# Mutating a nanobody against a GTP-binding protein

The target is a GTP-binding protein.

Target sequence: MDTDRLTWKVSIVGPTGSGKSSLISRIVYDSDNPASTQKMILRKRISVPYNGGSRNVDFLFQELEEANNSEKFLMGSTAILVTADITSKDSLRYSEDILKFISRFERKPLVVLLGTKMDLRYEAVIWQDELDSLAKKYGALSFLVTAKNANEVPKILEQVSSRLLEKVASKRK

Starting nanobody, numbered sequentially along the chain: DVQLVESGGGLVQPGGSLRLSCAASESIIDFGILAWYRQGPGEQRELVAVIISDRLRLYADSVKGRFTISRDNAKNMVYLLMSNLRPEDTAVYYCNRLDRDPWGQGTQVTVSS

All structures and binding effects described here are predicted by computation, and none has been measured.

## Trial 1: Ser53Glu/Tyr59Arg

Two CDR2 mutations replace a small hydroxyl side chain with an acid and an aromatic ring with a long cation. The starting nanobody, which serves as the template, has no reliable placement on the target, so the partners of its residues are unknown. The modelled interaction gets weaker, and the mutations are dropped. The variant's placement is also uncertain, leaving no contacts to explain the loss.

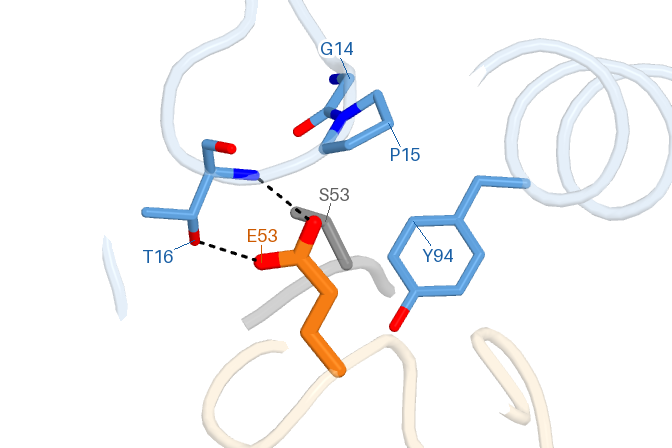
Ser53Glu with target Gly14, Pro15, Thr16 and Tyr94, showing the old side chain in gray, the new one in orange and target residues in blue. Here and below, any dashes link polar atoms that lie close in one sampled model; a bond that most other predictions lack is treated as absent in the text.

## Trial 2: Ile33His/Ile52Trp

Two branched aliphatic residues, Ile33 in CDR1 and Ile52 in CDR2, give way to aromatic rings. The result is a weaker predicted interaction, so both isoleucines stay. Histidine adds polarity and tryptophan adds bulk, but without a dependable pose neither property can be blamed.

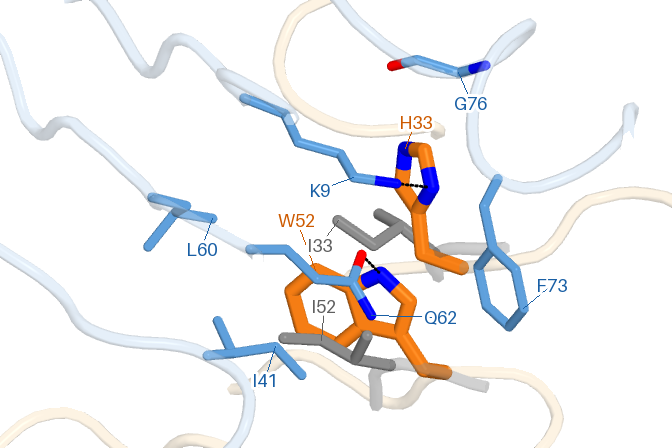
Ile33His/Ile52Trp with target Ile41, Leu60, Gln62 and Phe73, the old binder overlaid on the new pose.

## Trial 3: Ser53Asp

CDR2 Ser53 alone changes, trading its hydroxyl for a carboxylate. This weakens the modelled interaction, and serine is retained. No trustworthy pose emerges, though together with trial 1 the result suggests that negative charge is unwelcome at this position.

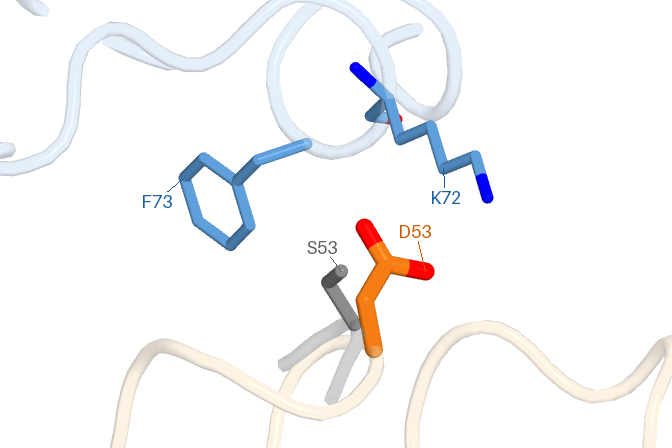
Ser53Asp with target Lys72 and Phe73, the old binder overlaid on the new pose.

## Trial 4: Gly32Lys/Asp54Glu

CDR1 Gly32 acquires a long basic side chain, while the acid at CDR2 position 54 grows by one methylene. Predicted binding falls and the template stands. Losing glycine can restrict a loop's shape, but the complex is too uncertain to show whether that matters here.

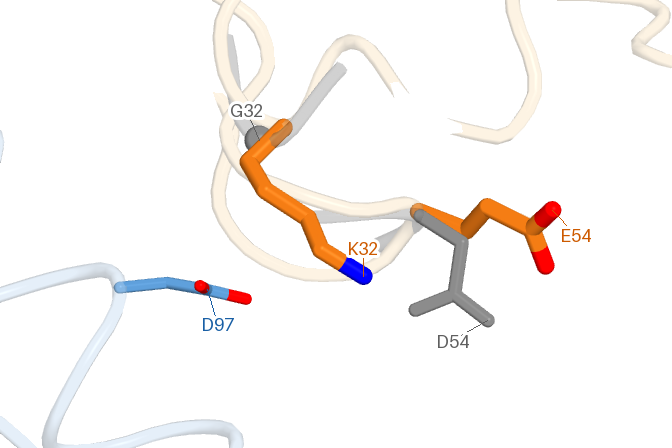
Gly32Lys/Asp54Glu with target Asp97, the old binder overlaid on the new pose.

## Trial 5: Ile33Leu/Ile52Leu

The isoleucines at CDR1 position 33 and CDR2 position 52 both become leucine, which preserves size and hydrophobicity while moving the branch point. The computed interaction is weaker, and the pair is discarded. With no settled binding mode, the cause remains open.

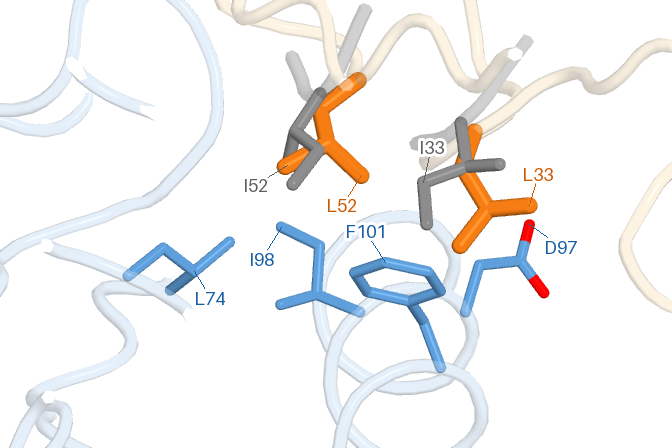
Ile33Leu/Ile52Leu with target Leu74, Asp97, Ile98 and Phe101.

## Trial 6: Gly32Ile/Tyr59Lys

A branched hydrophobic residue replaces the flexible Gly32 in CDR1, and lysine replaces Tyr59 in CDR2. The modelled interaction weakens, leaving the template unchanged. Both positions have featured in earlier losses, but always alongside another mutation and without reliable contacts, so neither is singled out.

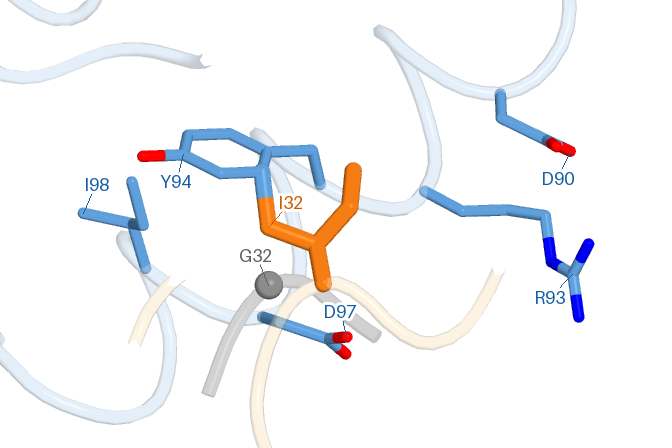
Gly32Ile with target Asp90, Arg93, Tyr94, Asp97 and Ile98.

## Trial 7: Asp30Ser/Gly32Leu

Within CDR1, position 30 loses its negative charge and position 32 gains a hydrophobic side chain. The variant is predicted to bind more weakly and is set aside. Its orientation on the target is unresolved, so no structural reason can be given.

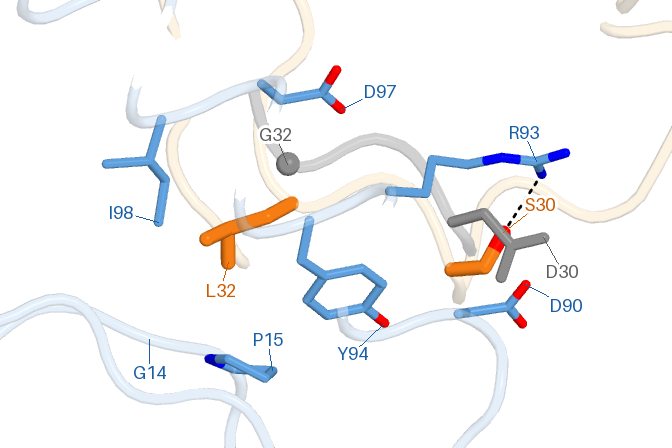
Asp30Ser/Gly32Leu with target Asp90, Arg93, Tyr94 and Asp97.

## Trial 8: Phe31Tyr/Asp54Arg

CDR1 Phe31 gains a hydroxyl and CDR2 Asp54 reverses its charge; neither has known partners beforehand. The modelled interaction gets stronger, and this variant becomes the template.

The nanobody now adopts a well-defined pose. Its Arg54 forms a salt bridge with target Glu66 and a backbone hydrogen bond to target Glu65, while its Tyr31 only grazes target Tyr94 and Asp97. Placing a cation where an acid would face two glutamates is a plausible source of the gain, although the mutations are not tested separately.

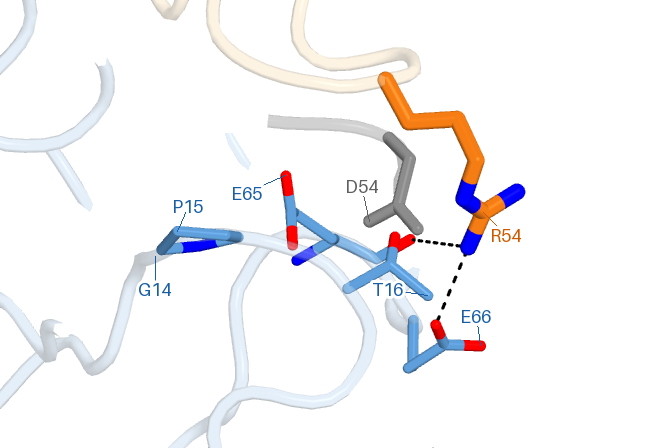
Asp54Arg with target Thr16, Glu65 and Glu66.

## Trial 9: Tyr31Val/Ile33Trp

In CDR1, Tyr31 lightly brushes target Tyr94 and Asp97, and Ile33 rests against target Asp97 and Phe101. Shrinking the first and enlarging the second makes the modelled interaction much weaker, so the template is kept. The defined pose disappears. Tryptophan may be too large to fit against the target helix, but removal of the binder's ring at position 31 could also contribute.

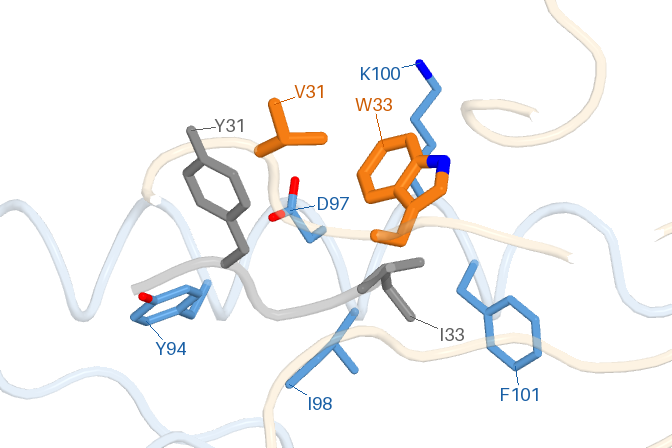
Tyr31Val/Ile33Trp with target Tyr94, Asp97, Ile98 and Phe101.

## Trial 10: Arg55Tyr/Leu58Ser

Both mutations fall in CDR2, where Arg55 hydrogen-bonds to the backbone of target Glu65 and Leu58 lies against target Glu71 and Phe101. Predicted binding drops sharply, and neither is adopted. The nanobody can no longer be placed with confidence. The pair removes a positive charge near an acidic stretch and hydrophobic cover from a target ring, and either loss could account for the result.

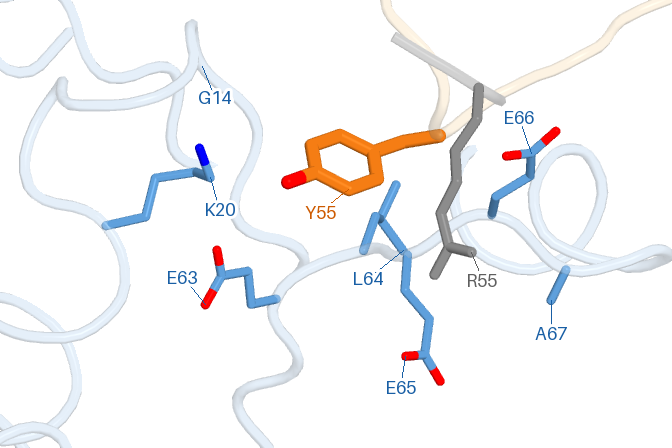
Arg55Tyr with target Glu63, Leu64, Glu65 and Glu66.

## Trial 11: Ile33Leu/Ile52Val

CDR1 Ile33 and CDR2 Ile52 both press against target Phe101, and Ile33 also meets target Asp97. With leucine and valine in their places, the modelled interaction is about the same, and the template stays.

Leu33 keeps both partners. The shorter Val52 leaves target Phe101 and only skims target Ile98, and binder Ser53 stops packing against target Tyr94. Modest aliphatic changes appear tolerable in this template, although the similar pair in trial 5 fares worse in the starting background.

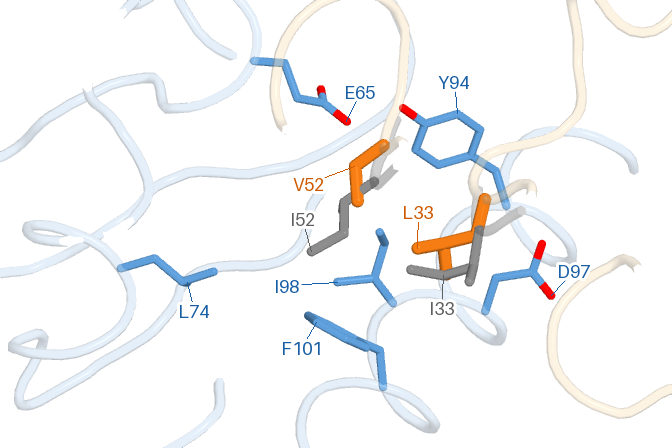
Ile33Leu/Ile52Val with target Tyr94, Asp97, Ile98 and Phe101.

## Trial 12: Ser53Ala/Leu98Phe

CDR2 Ser53 touches and hydrogen-bonds to target Glu65 and Tyr94. CDR3 Leu98 sits against target Lys100, Phe101 and Arg104, with a backbone hydrogen bond to that lysine. Substituting alanine and phenylalanine strengthens the computed interaction, and both enter the template.

Ala53 gives up the hydrogen bonds but still contacts target Glu65, while Phe98 retains all of leucine's partners. The broader ring may fit better against target Phe101 and the aliphatic stems of the two basic residues, though this trial alone cannot divide the credit.

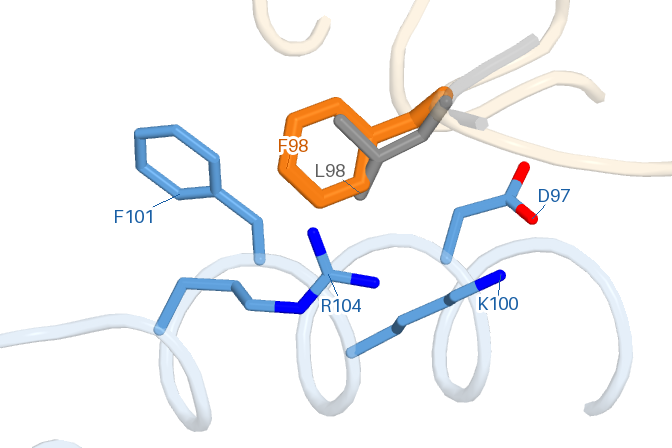
Leu98Phe with target Asp97, Lys100, Phe101 and Arg104.

## Trial 13: Asp30Asn/Arg55His

CDR1 Asp30 lies against the similarly charged target Asp90. CDR2 Arg55 here contacts target Glu66 and bonds to its backbone, with the positive target Lys39 nearby. Changing them to asparagine and histidine leaves predicted binding essentially level, and neither is carried forward.

Asn30 hydrogen-bonds to target Asp90, and His55 rests on target Glu65 and bonds to its backbone. Both like-charge pairings vanish, but that relief may be offset by losing a full positive charge beside the target's glutamates.

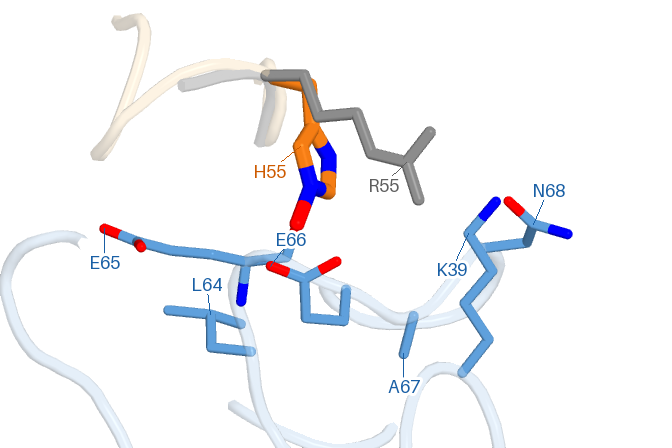
Arg55His with target Lys39, Glu65 and Glu66.

## Trial 14: Ile29Ser/Asp99Glu

CDR1 Ile29, which has no persistent target contact, becomes serine. CDR3 Asp99, which forms a salt bridge with target Arg104 and a backbone hydrogen bond to target Lys100, lengthens to glutamate. A stronger modelled interaction makes this the new template.

Glu99 preserves both interactions, and Ser29 makes marginal contact with target Tyr94. Elsewhere, binder Arg54 regains its backbone hydrogen bond to target Glu65, while binder Glu26 loses a salt bridge with target Arg93. The longer acid may reach its partner more comfortably, but these mixed changes do not clearly explain the gain.

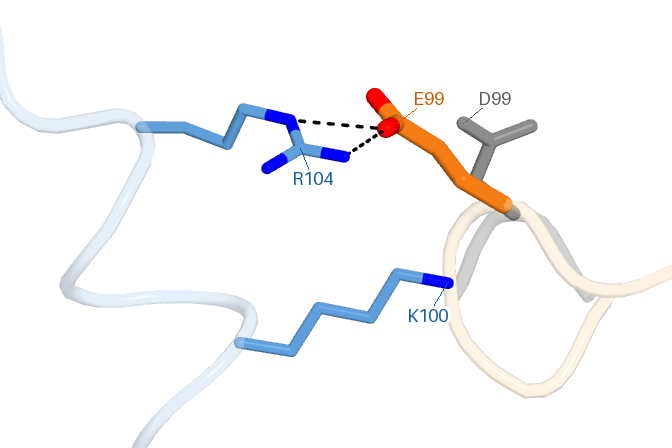
Asp99Glu with target Lys100 and Arg104.

## Trial 15: Asp30Lys

This single mutation reverses the charge of CDR1 Asp30, which still abuts target Asp90. The modelled interaction strengthens, and Lys30 joins the template.

Lysine stays against target Asp90 without a defined salt bridge, and it approaches the positive target Arg93. Replacing an acid-acid pairing with opposite charges probably outweighs that new repulsion. Neutral serine and asparagine bring no gain in trials 7 and 13, so positive charge may matter, although their companion mutations blur the comparison.

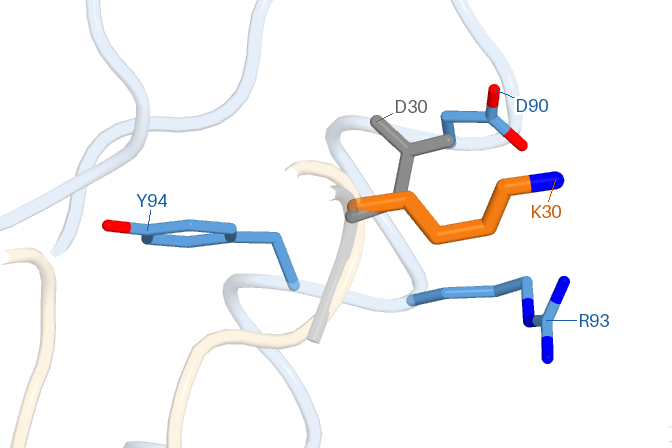
Asp30Lys with target Asp90, Arg93 and Tyr94.

## Trial 16: Ser29Tyr/Phe98Tyr

Tyrosine replaces both CDR1 Ser29, which just reaches target Tyr94, and CDR3 Phe98, which nestles against target Lys100, Phe101 and Arg104. Little changes in the computed interaction, so the template is retained. Tyr29 adds a hydrogen bond to target Asp90, and Tyr98 reproduces phenylalanine's packing and backbone bond. Binder position 98 seems to accept either ring, and the added bond may merely replace one with water.

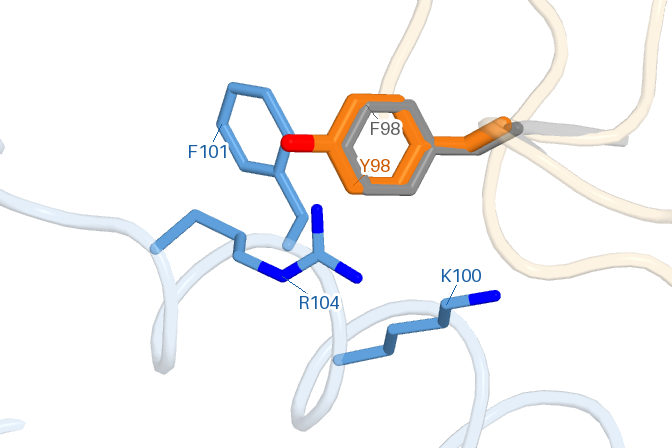
Phe98Tyr with target Lys100, Phe101 and Arg104.

## Trial 17: Arg55Asn/Arg97Lys

CDR2 Arg55 now forms a salt bridge with target Glu66 and bonds to the backbone of target Glu65. CDR3 Arg97 pairs with target Asp97, close to target Arg93. With asparagine and lysine, the modelled interaction becomes far weaker, and both arginines stay.

Asn55 keeps the hydrogen bond but loses the salt bridge, and Lys97 finds no lasting partner. Binder Ile33 picks up target Ile98, yet backbone hydrogen bonds disappear from binder Gly32 to target Asp97 and from binder Phe98 and Glu99 to target Lys100. Arg97's forked guanidinium may hold these loops against the helix in a way lysine cannot, but its effect is not separated from that of Arg55.

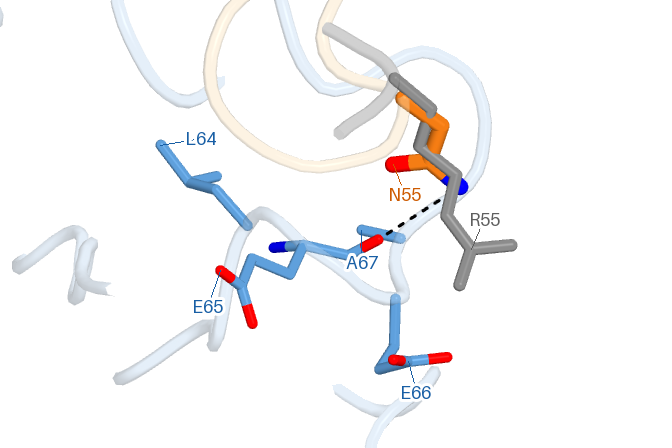
Arg55Asn with target Leu64, Glu65, Glu66 and Ala67.

## Trial 18: Phe98Leu

CDR3 Phe98, seated against target Lys100, Phe101 and Arg104, reverts to leucine. The predicted interaction weakens, and phenylalanine is kept.

Leu98 has the same partners and binder Tyr31 gains contact with target Arg93, but binder Glu99 loses its backbone hydrogen bond to target Lys100. This single change supports a role for Phe98 in the gain of trial 12. Given the tolerance of tyrosine, an aromatic ring probably fills this site better and steadies the adjoining backbone.

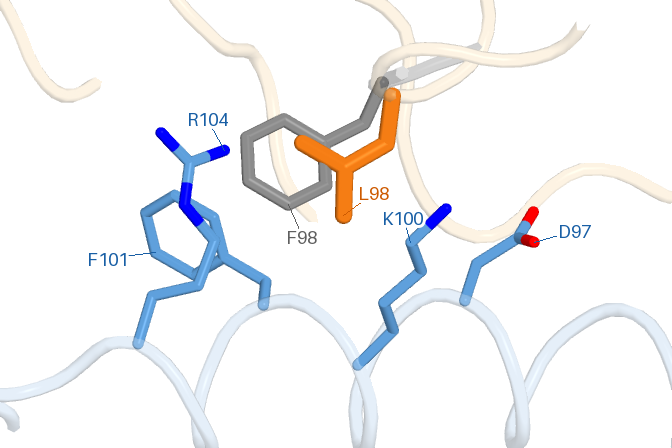
Phe98Leu with target Asp97, Lys100, Phe101 and Arg104.

## Final design and what the predictions favor

The best design is the template from trial 15, carrying Ile29Ser/Asp30Lys/Phe31Tyr/Ser53Ala/Asp54Arg/Leu98Phe/Asp99Glu. Its modelled interaction is far stronger than that of the starting nanobody, and its interface is confidently predicted.

Final sequence: DVQLVESGGGLVQPGGSLRLSCAASESISKYGILAWYRQGPGEQRELVAVIIARRLRLYADSVKGRFTISRDNAKNMVYLLMSNLRPEDTAVYYCNRFERDPWGQGTQVTVSS

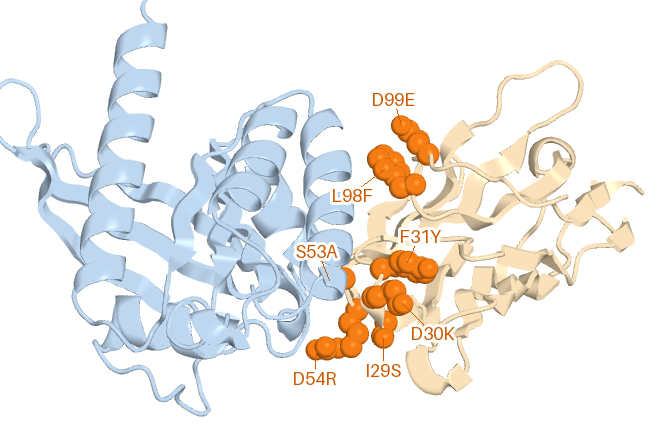
The whole final complex, with the target in pale blue, the binder in pale orange and side chains that differ from the start as orange spheres.

The predictions favor a hydrophobic cluster around target Phe101, built from the binder's aliphatic Ile33, Val50, Ile52 and Leu58 and an aromatic ring at binder position 98. Around it they favor complementary charges: binder Arg54 and Arg55 at target Glu65 and Glu66, binder Arg97 and Arg100 at target Asp97, binder Lys30 beside target Asp90, and binder Glu99 at target Arg104. Framework Lys64 also pairs with target Glu71, although no trial tests it. Small binder residues complete the interface, with Gly32 bonding through its backbone to target Asp97 and Ala53 fitting against target Glu65 and Tyr94.

The predictions disfavor acids at binder positions 30 and 53, and probably 54, all of which face target carboxylates. On the less certain evidence of paired mutations, they also argue against adding a side chain at binder position 32, placing a ring at 33, trading Leu58 for a small polar residue, and replacing Arg55 and Arg97 together.